# Fitting a nanobody to a PIN domain protein

The target was a PIN domain-containing protein from the cyanobacterial order Nostocales, and the sequence used may represent a single domain. The site considered here brought together residues from helices, strands and their connecting loops.

Target sequence: MRAVIADTGPLYAAVDVDDQYHERSQAELQRINTENLIILVPFPIYLETYNLLLYRLGTEQAISFARQCIGAVHFVNPSQERYIAAVEKAARFPDQRITLCDAVTAILSEEMKLPVWTYDYHFDLMLVQVWR

Starting nanobody (VHH): EVQLLESGGGEVQPGGSLRLSCAASGFTFSSYIMHWYRQAPGKQREWVSTISYYGDTFYAESVKGRFTISRDNAKNTLYLQMSSLRAEDTAVYYCARFKFLLEDQAVWGQGTLVTVKP

In silico complex, binder last:
Amino acid sequence: MRAVIADTGPLYAAVDVDDQYHERSQAELQRINTENLIILVPFPIYLETYNLLLYRLGTEQAISFARQCIGAVHFVNPSQERYIAAVEKAARFPDQRITLCDAVTAILSEEMKLPVWTYDYHFDLMLVQVWR
Amino acid sequence: EVQLLESGGGEVQPGGSLRLSCAASGFTFSSYIMHWYRQAPGKQREWVSTISYYGDTFYAESVKGRFTISRDNAKNTLYLQMSSLRAEDTAVYYCARFKFLLEDQAVWGQGTLVTVKP
């Protein structure tokens, strides 16, 4: 499968024209399109991105994002076992503030052997392949 | 030149059926997510249905179970089969091409009018 696992950073940046990574995320979306890559979105990342858009930009932008996802991405819903494993993965980096969203995304990347599309260095620390 | 041309609109009685078509040209149709939107007089344009790259289909709650979106990639054509039509379905129907979150990629057709008689 030719795919990337999306993190909140690039998804949020693609919507918020004032984000420091807006232009980068737009160029990366064009590259994803040109390379015919599937975008996999873990449900925790979908929820986190929606909530951040809602809080910072308001309802209209958050709903637009959510509707676009439904027709454009492949959702992945992690099992309870993967969330339990995510706690243990985060615990291996006690000096870092690794969220459970990031940790479960790293587990999915390892299990599916797919790179993560992210701007967060924590994925490099977890030795996850980052899509570049 | 990227173009989308809708057809198949017309007048219909309540409970009737229509099939809309959208002929696409000037781009690789199979690589785009395709949508139907509609705009009733005096209202904002609203989403109706979406079909993904892979043929997965999604519908607004108001049309679910009554409308069916489909695509024929060999003919570069998007379809909307409408059944059990109601007066509130009266609108100009537009097909649209989007790319996920790409701000400059939307292309709209000129629209086709559907009128459901009261």
């Amino acid at each position: 499968m030719r795919a990337v696992i999306a993190d909140t950073g690039p998804l949020y940046a693609a919507v918020d024209v004032d984000d420091q990574y807006h232009e980068r995320s737009q160029a990366e979306l064009q590259r994803i399109n040109t390379e015919n890559l599937i975008i996999l979105v873990p449900f925790p990342i979908y929820l986190e991105t929606y909530n951040l858009l809602l809080y910072r930009l308001g309802t209209e932008q958050a709903i637009s994002f959510a509707r676009q996802c439904i027709g454009a991405v492949h959702f992945v819903n992690p099992s309870q076992e993967r969330y339990i494993a995510a706690v243990e993965k985060a615990a291996r980096f006690p000096d870092q503030r690794i969220t459970l969203c990031d940790a479960v995304t790293a587990i999915l990347s390892e299990e599916m052997k797919l790179p993560v599309w992210t701007y967060d260095y924590h994925f490099d620390l977890m030795l996850v392949q980052v899509w570049r | 030149e990227v173009q989308l041309l809708e057809s198949g609109g017309g007048e219909v009685q309540p409970g009737g059926s229509l099939r809309l078509s959208c002929a696409a040209s000037g781009f690789t149709f199979s690589s785009y997510i395709m949508h139907w939107y509609r705009q009733a007089p005096g209202k904002q344009r609203e989403w109706v249905s979406t079909i993904s790259y892979y043929g997965d289909t999604f519908y607004a709650e108001s049309v679910k179970g009554r409308f069916t979106i489909s695509r024929d990639n060999a003919k570069n054509t998007l379809y909307l089969q409408m059944s059990s039509l109601r007066a509130e379905d009266t609108a100009v129907y537009y097909c649209a091409r989007f790319k996920f979150l790409l701000e400059d990629q939307a292309v709209w057709g000129q629209g086709t009018l559907v009128t459901v008689k009261p």

All structures and outcomes came from computer prediction, with nothing measured in an assay. Residues are numbered sequentially along each chain, without an antibody numbering scheme. Each mutation was made in the best binder so far, called the working design.

## The CDR3 and CDR1 loops

The first design combined L101D and L102R in CDR3. The starting binder could not be placed reliably on the target, so neither leucine had known partners. The mutant was predicted to bind less avidly than the starting design, which was retained. Its placement was also uncertain, leaving no contacts to explain the result.

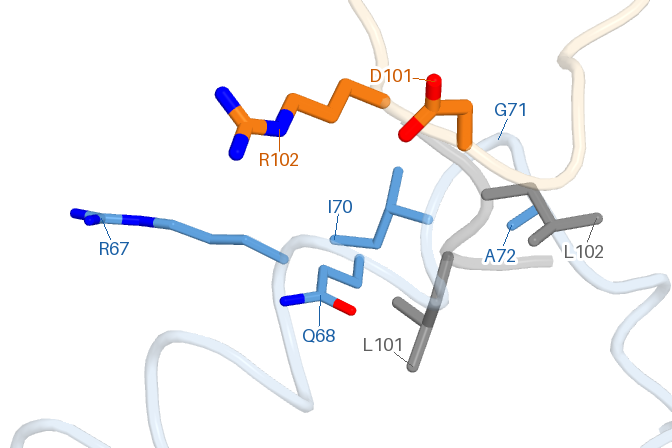
L101D and L102R near target R67, Q68 and I70, with the old binder laid onto the new pose, old side chains in gray, new ones in orange and target residues in blue. The close-ups each come from a single predicted structure, whose polar contacts are dashed; the discussion ignores those that don't recur across predictions.

I33P in CDR1 and D104P in CDR3 likewise replaced residues with no known partners. The binder bearing them was predicted to stick better than the working design, and took its place. A defined pose emerged, with P33 against target G71 and A72 and P104 making no lasting contact. Proline restricts the backbone and may have steadied either loop, but the two effects could not be separated.

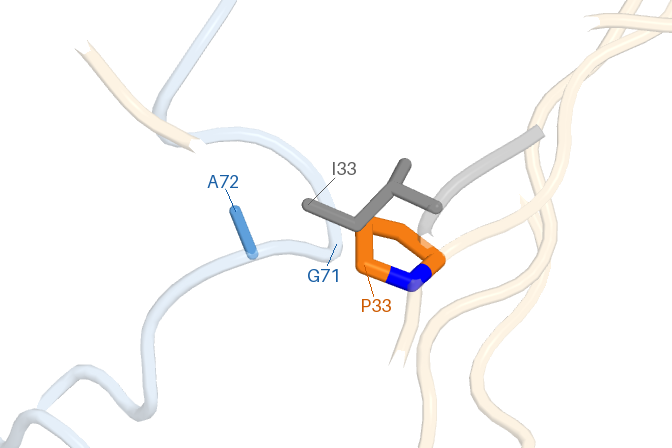
I33P beside target G71 and A72.

F100L altered a CDR3 ring lodged in a largely hydrophobic pocket formed by target L11, I39, Q68, C69, A72 and V73. With leucine introduced, predicted affinity fell, and F100 stayed. The pose became uncertain, perhaps because leucine was too small to fill the pocket.

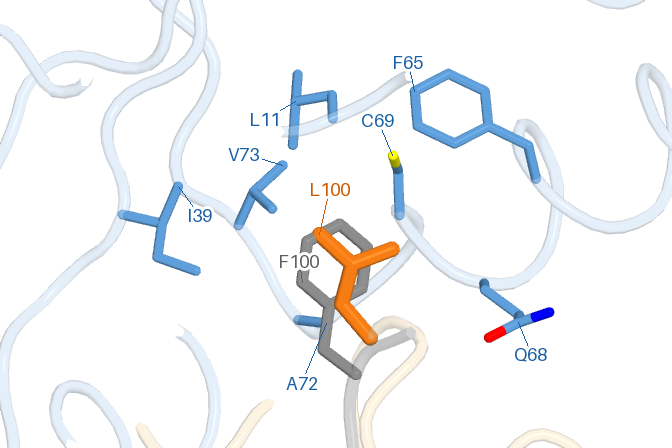
F100L among target L11, I39, C69 and V73.

A106P changed a CDR3 residue that had no stable contact with the target. In modelled binding, it made the binder superior to the working design and was adopted. P106 also stayed clear of the target, but binder F98 now rested against target Q68, suggesting an indirect effect on loop shape.

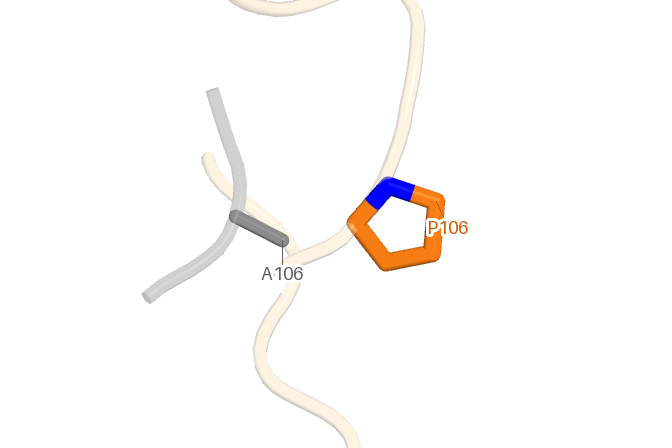
A106P, with no target residue near enough to draw.

F100W put a larger ring in place of the phenylalanine lying among target L11, I39, V73 and their neighbors. This binder was expected to bind far less avidly than the working design and was dropped. No reliable pose remained, possibly because the pocket could not accommodate an indole.

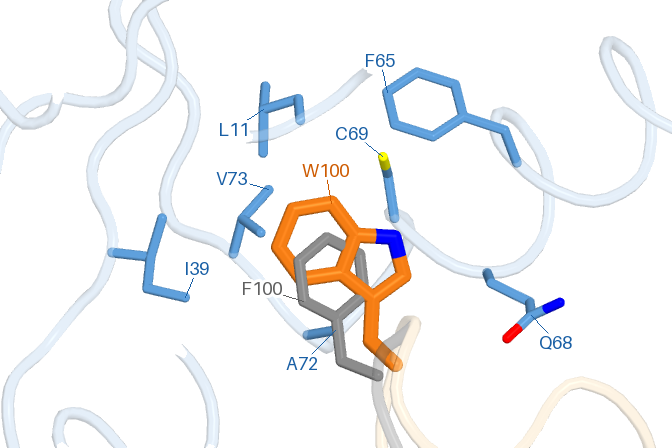
F100W among target L11, I39, F65 and V73.

The next design paired F100M, at the same pocket, with L101D. Binder L101 had touched target A14, V15 and F65 and formed backbone hydrogen bonds with Q26 and Q68. The double mutant was predicted to stick far worse than the working design and was discarded. It could not be placed with confidence. Losing the ring, or putting a charge against a nonpolar patch, could each have been costly.

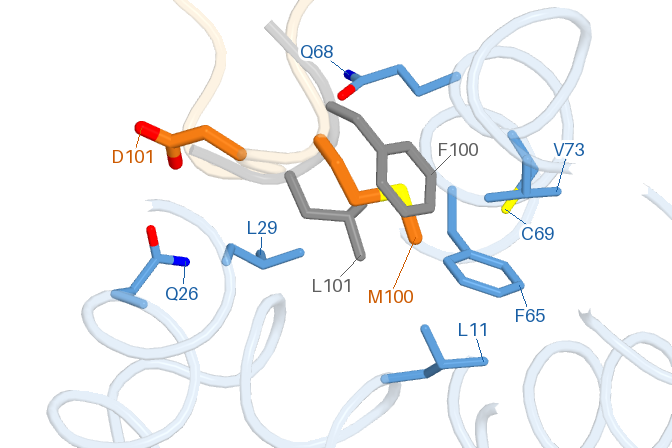
F100M and L101D near target L11, Q26, F65 and Q68.

## CDR2 and the surroundings of the pocket

F58I in CDR2 was combined with K99S in CDR3. F58 had leaned on target I70, while K99 had only grazed target Q30, N33 and Q68. Computed affinity fell sharply, and neither mutation was kept. The pose was uncertain. Weaker packing on I70 and an altered CDR3 shape were both plausible causes.

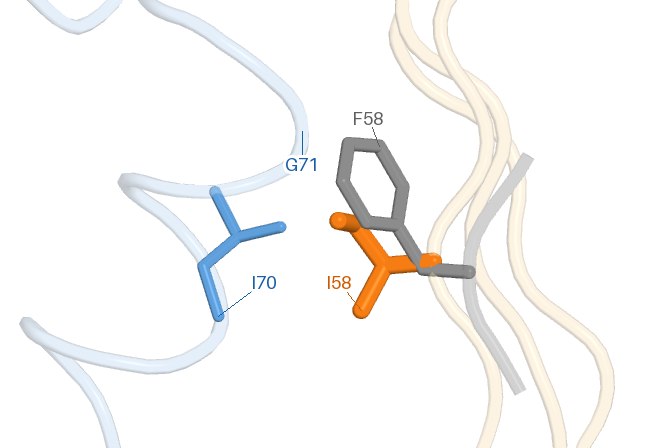
F58I beside target I70 and G71.

Y32L in CDR1 came with F98Y in CDR3. Y32 had brushed target N33, and F98 had lain against target Q68. The pair presumably made the binder superior in predicted binding, and both were carried forward. L32 made no persistent contact and Y98 still met Q68, so the contacts did not explain the gain.

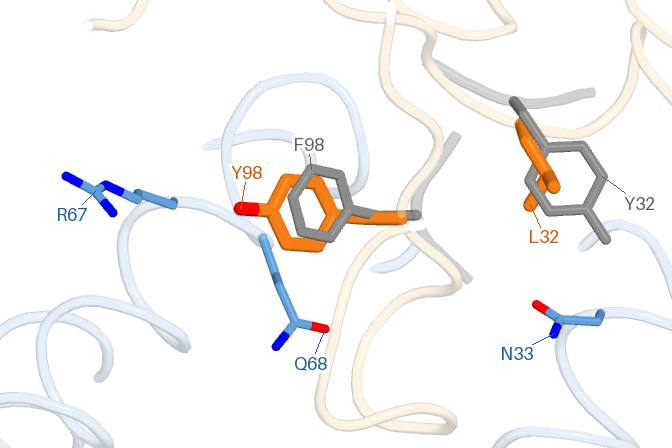
F98Y and Y32L with target N33, R67 and Q68.

Y54S and F58Y both changed CDR2. Y54 had packed against target H74 and hydrogen-bonded to it and to the V73 backbone, while F58 had touched target I70. The mutant was expected to bind about as avidly as the working design, which remained in place. Y58 kept the I70 contact, whereas S54 had no regular partner. Apparently the Y54 contacts were dispensable, unless Y58 offset their loss.

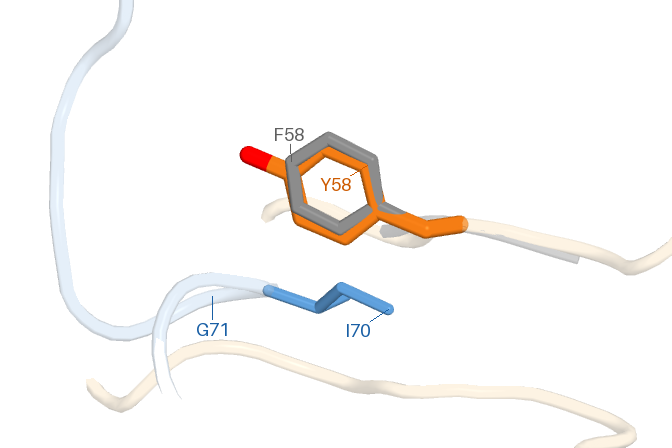
F58Y beside target I70 and G71.

Y54A removed the same tyrosine from target V73 and H74, while F100Q replaced the ring in the pocket, whose contacts now included target L29. The binder bearing both was predicted to stick far worse than the working design and was set aside. It had no dependable pose. Since serine had been tolerated at position 54 alongside F58Y, a polar amide in the hydrophobic pocket was the likelier cause.

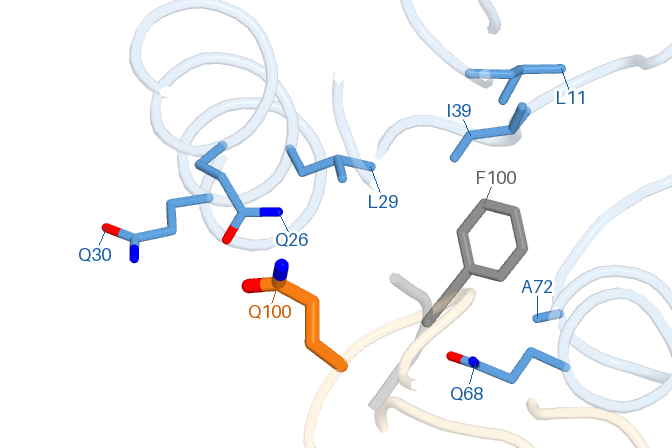
F100Q laid onto the earlier design's pose, near target L11, L29, I39 and Q68.

P33D and Y54R replaced the proline touching target G71 and A72 and the tyrosine engaging target V73 and H74. With these introduced, modelled affinity dropped steeply, and the working design stood. D33 touched G71 and hydrogen-bonded to the A72 backbone, R54 met target I38, and binder F58 reached G71. These contacts may not have repaid the loss of proline's rigidity or the cost of stripping water from charged groups.

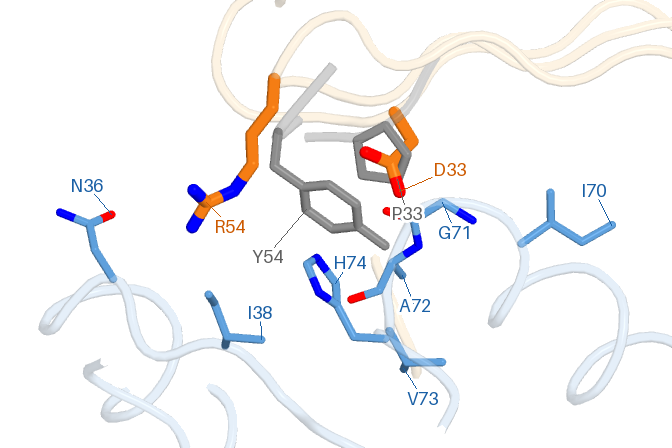
P33D and Y54R with target I38, G71, A72 and H74.

## The polar rim

E103K reversed the charge of a CDR3 residue in glancing contact with target Q68. In predicted binding, it made the binder far inferior to the working design and was rejected. K103 gained a backbone hydrogen bond to target Q26, which did not account for the loss. The positive charge may have suited its surroundings poorly.

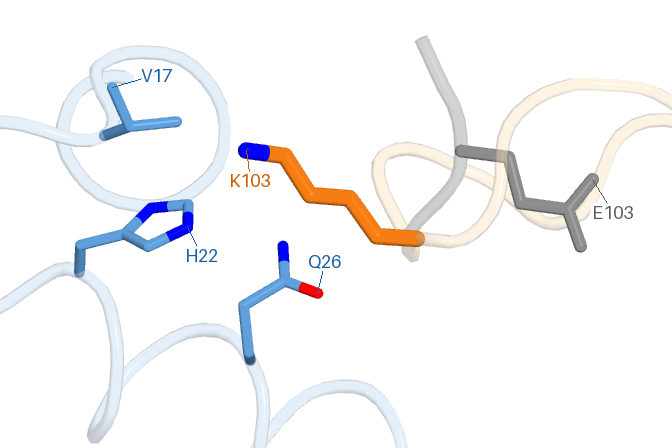
E103K near target V17, H22 and Q26.

Y53K replaced a CDR2 ring that only skimmed target I38, G71 and A72. This binder was expected to bind more avidly and became the working design. K53 hydrogen-bonded to target N36, and binder F58 gained contact with G71. A flexible hydrogen-bond donor probably suited this polar spot better than a loosely seated ring.

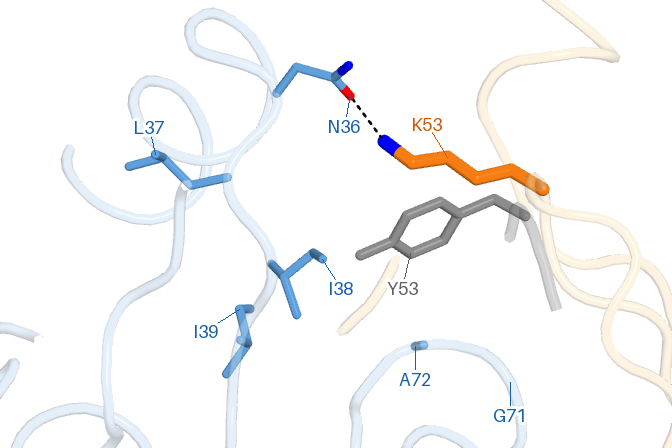
Y53K near target N36, I38, G71 and A72.

## CDR3 against the target helices

F100M was next made alone, replacing the ring enclosed by target L11, L29, I39, Q68, C69, A72 and V73. The mutant was predicted to stick far worse than the working design and was not kept. M100 lost L11, L29 and I39 but held the rest, and binder L101 exchanged target L11 for L29. A thin, flexible chain apparently could not fill the space as the ring did.

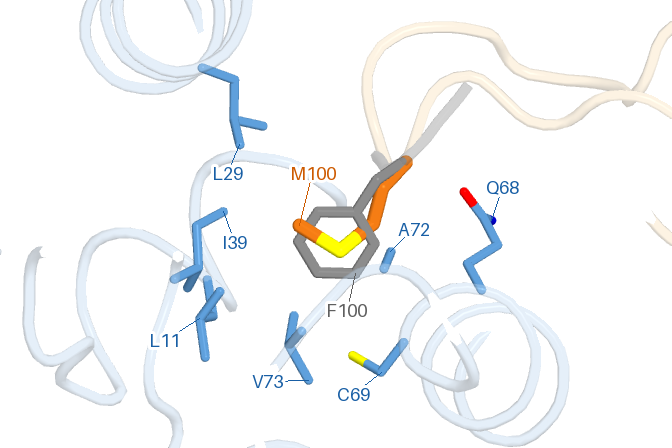
F100M among target L11, L29, I39, C69 and V73.

Y98F removed the hydroxyl from the ring resting on target Q68. Computed affinity held roughly steady, and Y98 was retained. F98 touched target R67 as well as Q68. The hydroxyl thus seemed unimportant here, hinting, without proof, that Y32L had contributed to the earlier gain.

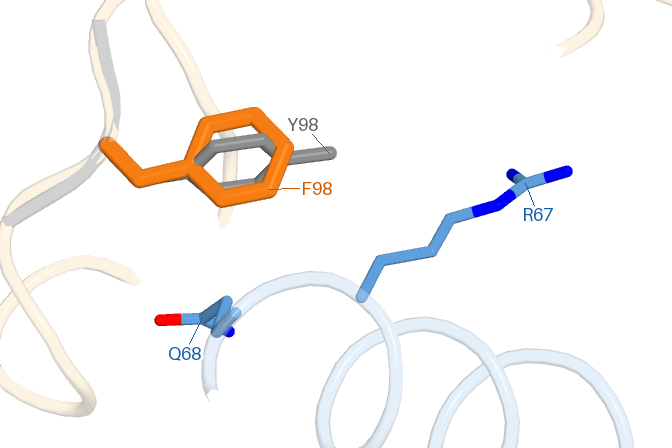
Y98F beside target R67 and Q68.

S52N in CDR2 was paired with K99H in CDR3. S52 had sat against target G71, and K99 had scarcely reached target Q68. In modelled binding, the pair left the binder far inferior to the working design and was abandoned. No trustworthy pose remained. Asparagine may have crowded G71, or histidine may have disturbed CDR3.

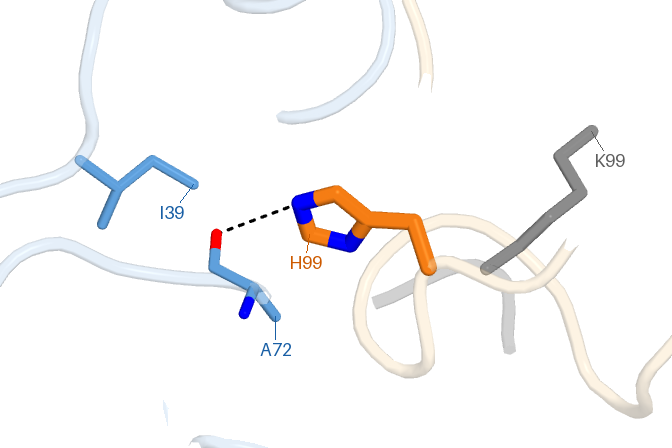
K99H with target I39 and A72.

L102N replaced a CDR3 leucine nestled against target Q26, L29 and Q30. The mutant was expected to bind far less avidly than the working design, so L102 stayed. N102 hydrogen-bonded to Q26 but lost the packing, suggesting that nonpolar coverage was worth more here than a polar bond.

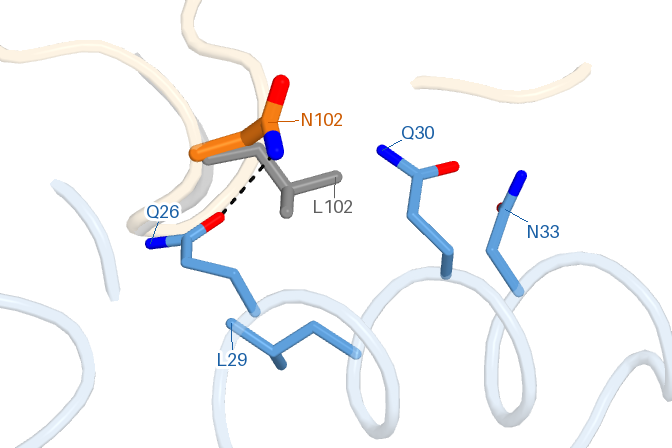
L102N near target Q26, L29, Q30 and N33.

## The interface as a whole

The best design carried Y32L, I33P, Y53K, F98Y, D104P and A106P. It had a confidently modelled interface and was predicted to bind far better than the starting nanobody.

Final sequence: EVQLLESGGGEVQPGGSLRLSCAASGFTFSSLPMHWYRQAPGKQREWVSTISKYGDTFYAESVKGRFTISRDNAKNTLYLQMSSLRAEDTAVYYCARYKFLLEPQPVWGQGTLVTVKP

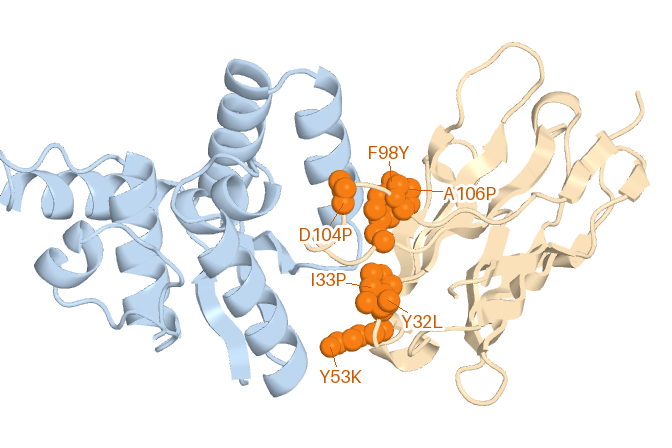
The final complex, with the target in pale blue, the binder in pale orange and side chains that differ from the start as orange spheres.

Above all, the predictions favored a hydrophobic stretch in CDR3: F100 in the pocket lined by target L11, L29, I39 and V73, L101 against target A14, V15 and F65, and L102 across target Q26, L29 and Q30. Phenylalanine outperformed leucine, methionine and tryptophan at position 100, and leucine outperformed asparagine at 102. L101 was never changed alone.

A second patch covered target I70, G71 and A72, using binder P33, the small S52, the aromatic F58, and the untested W47 and T50. Around these patches, the predictions favored lysine at binder position 53 to reach target N36, and accepted either phenylalanine or tyrosine at 98. They also favored proline at 106 and, as a pair, at 33 and 104, probably for loop shape.

The predictions argued against resizing F100, putting polar or charged residues at 100 to 102, and reversing the charge of E103. Changes to S52 or K99, isoleucine at 58, and charges at 33 and 54 also warranted caution, although each fared poorly only in combination with another mutation and was never tested alone.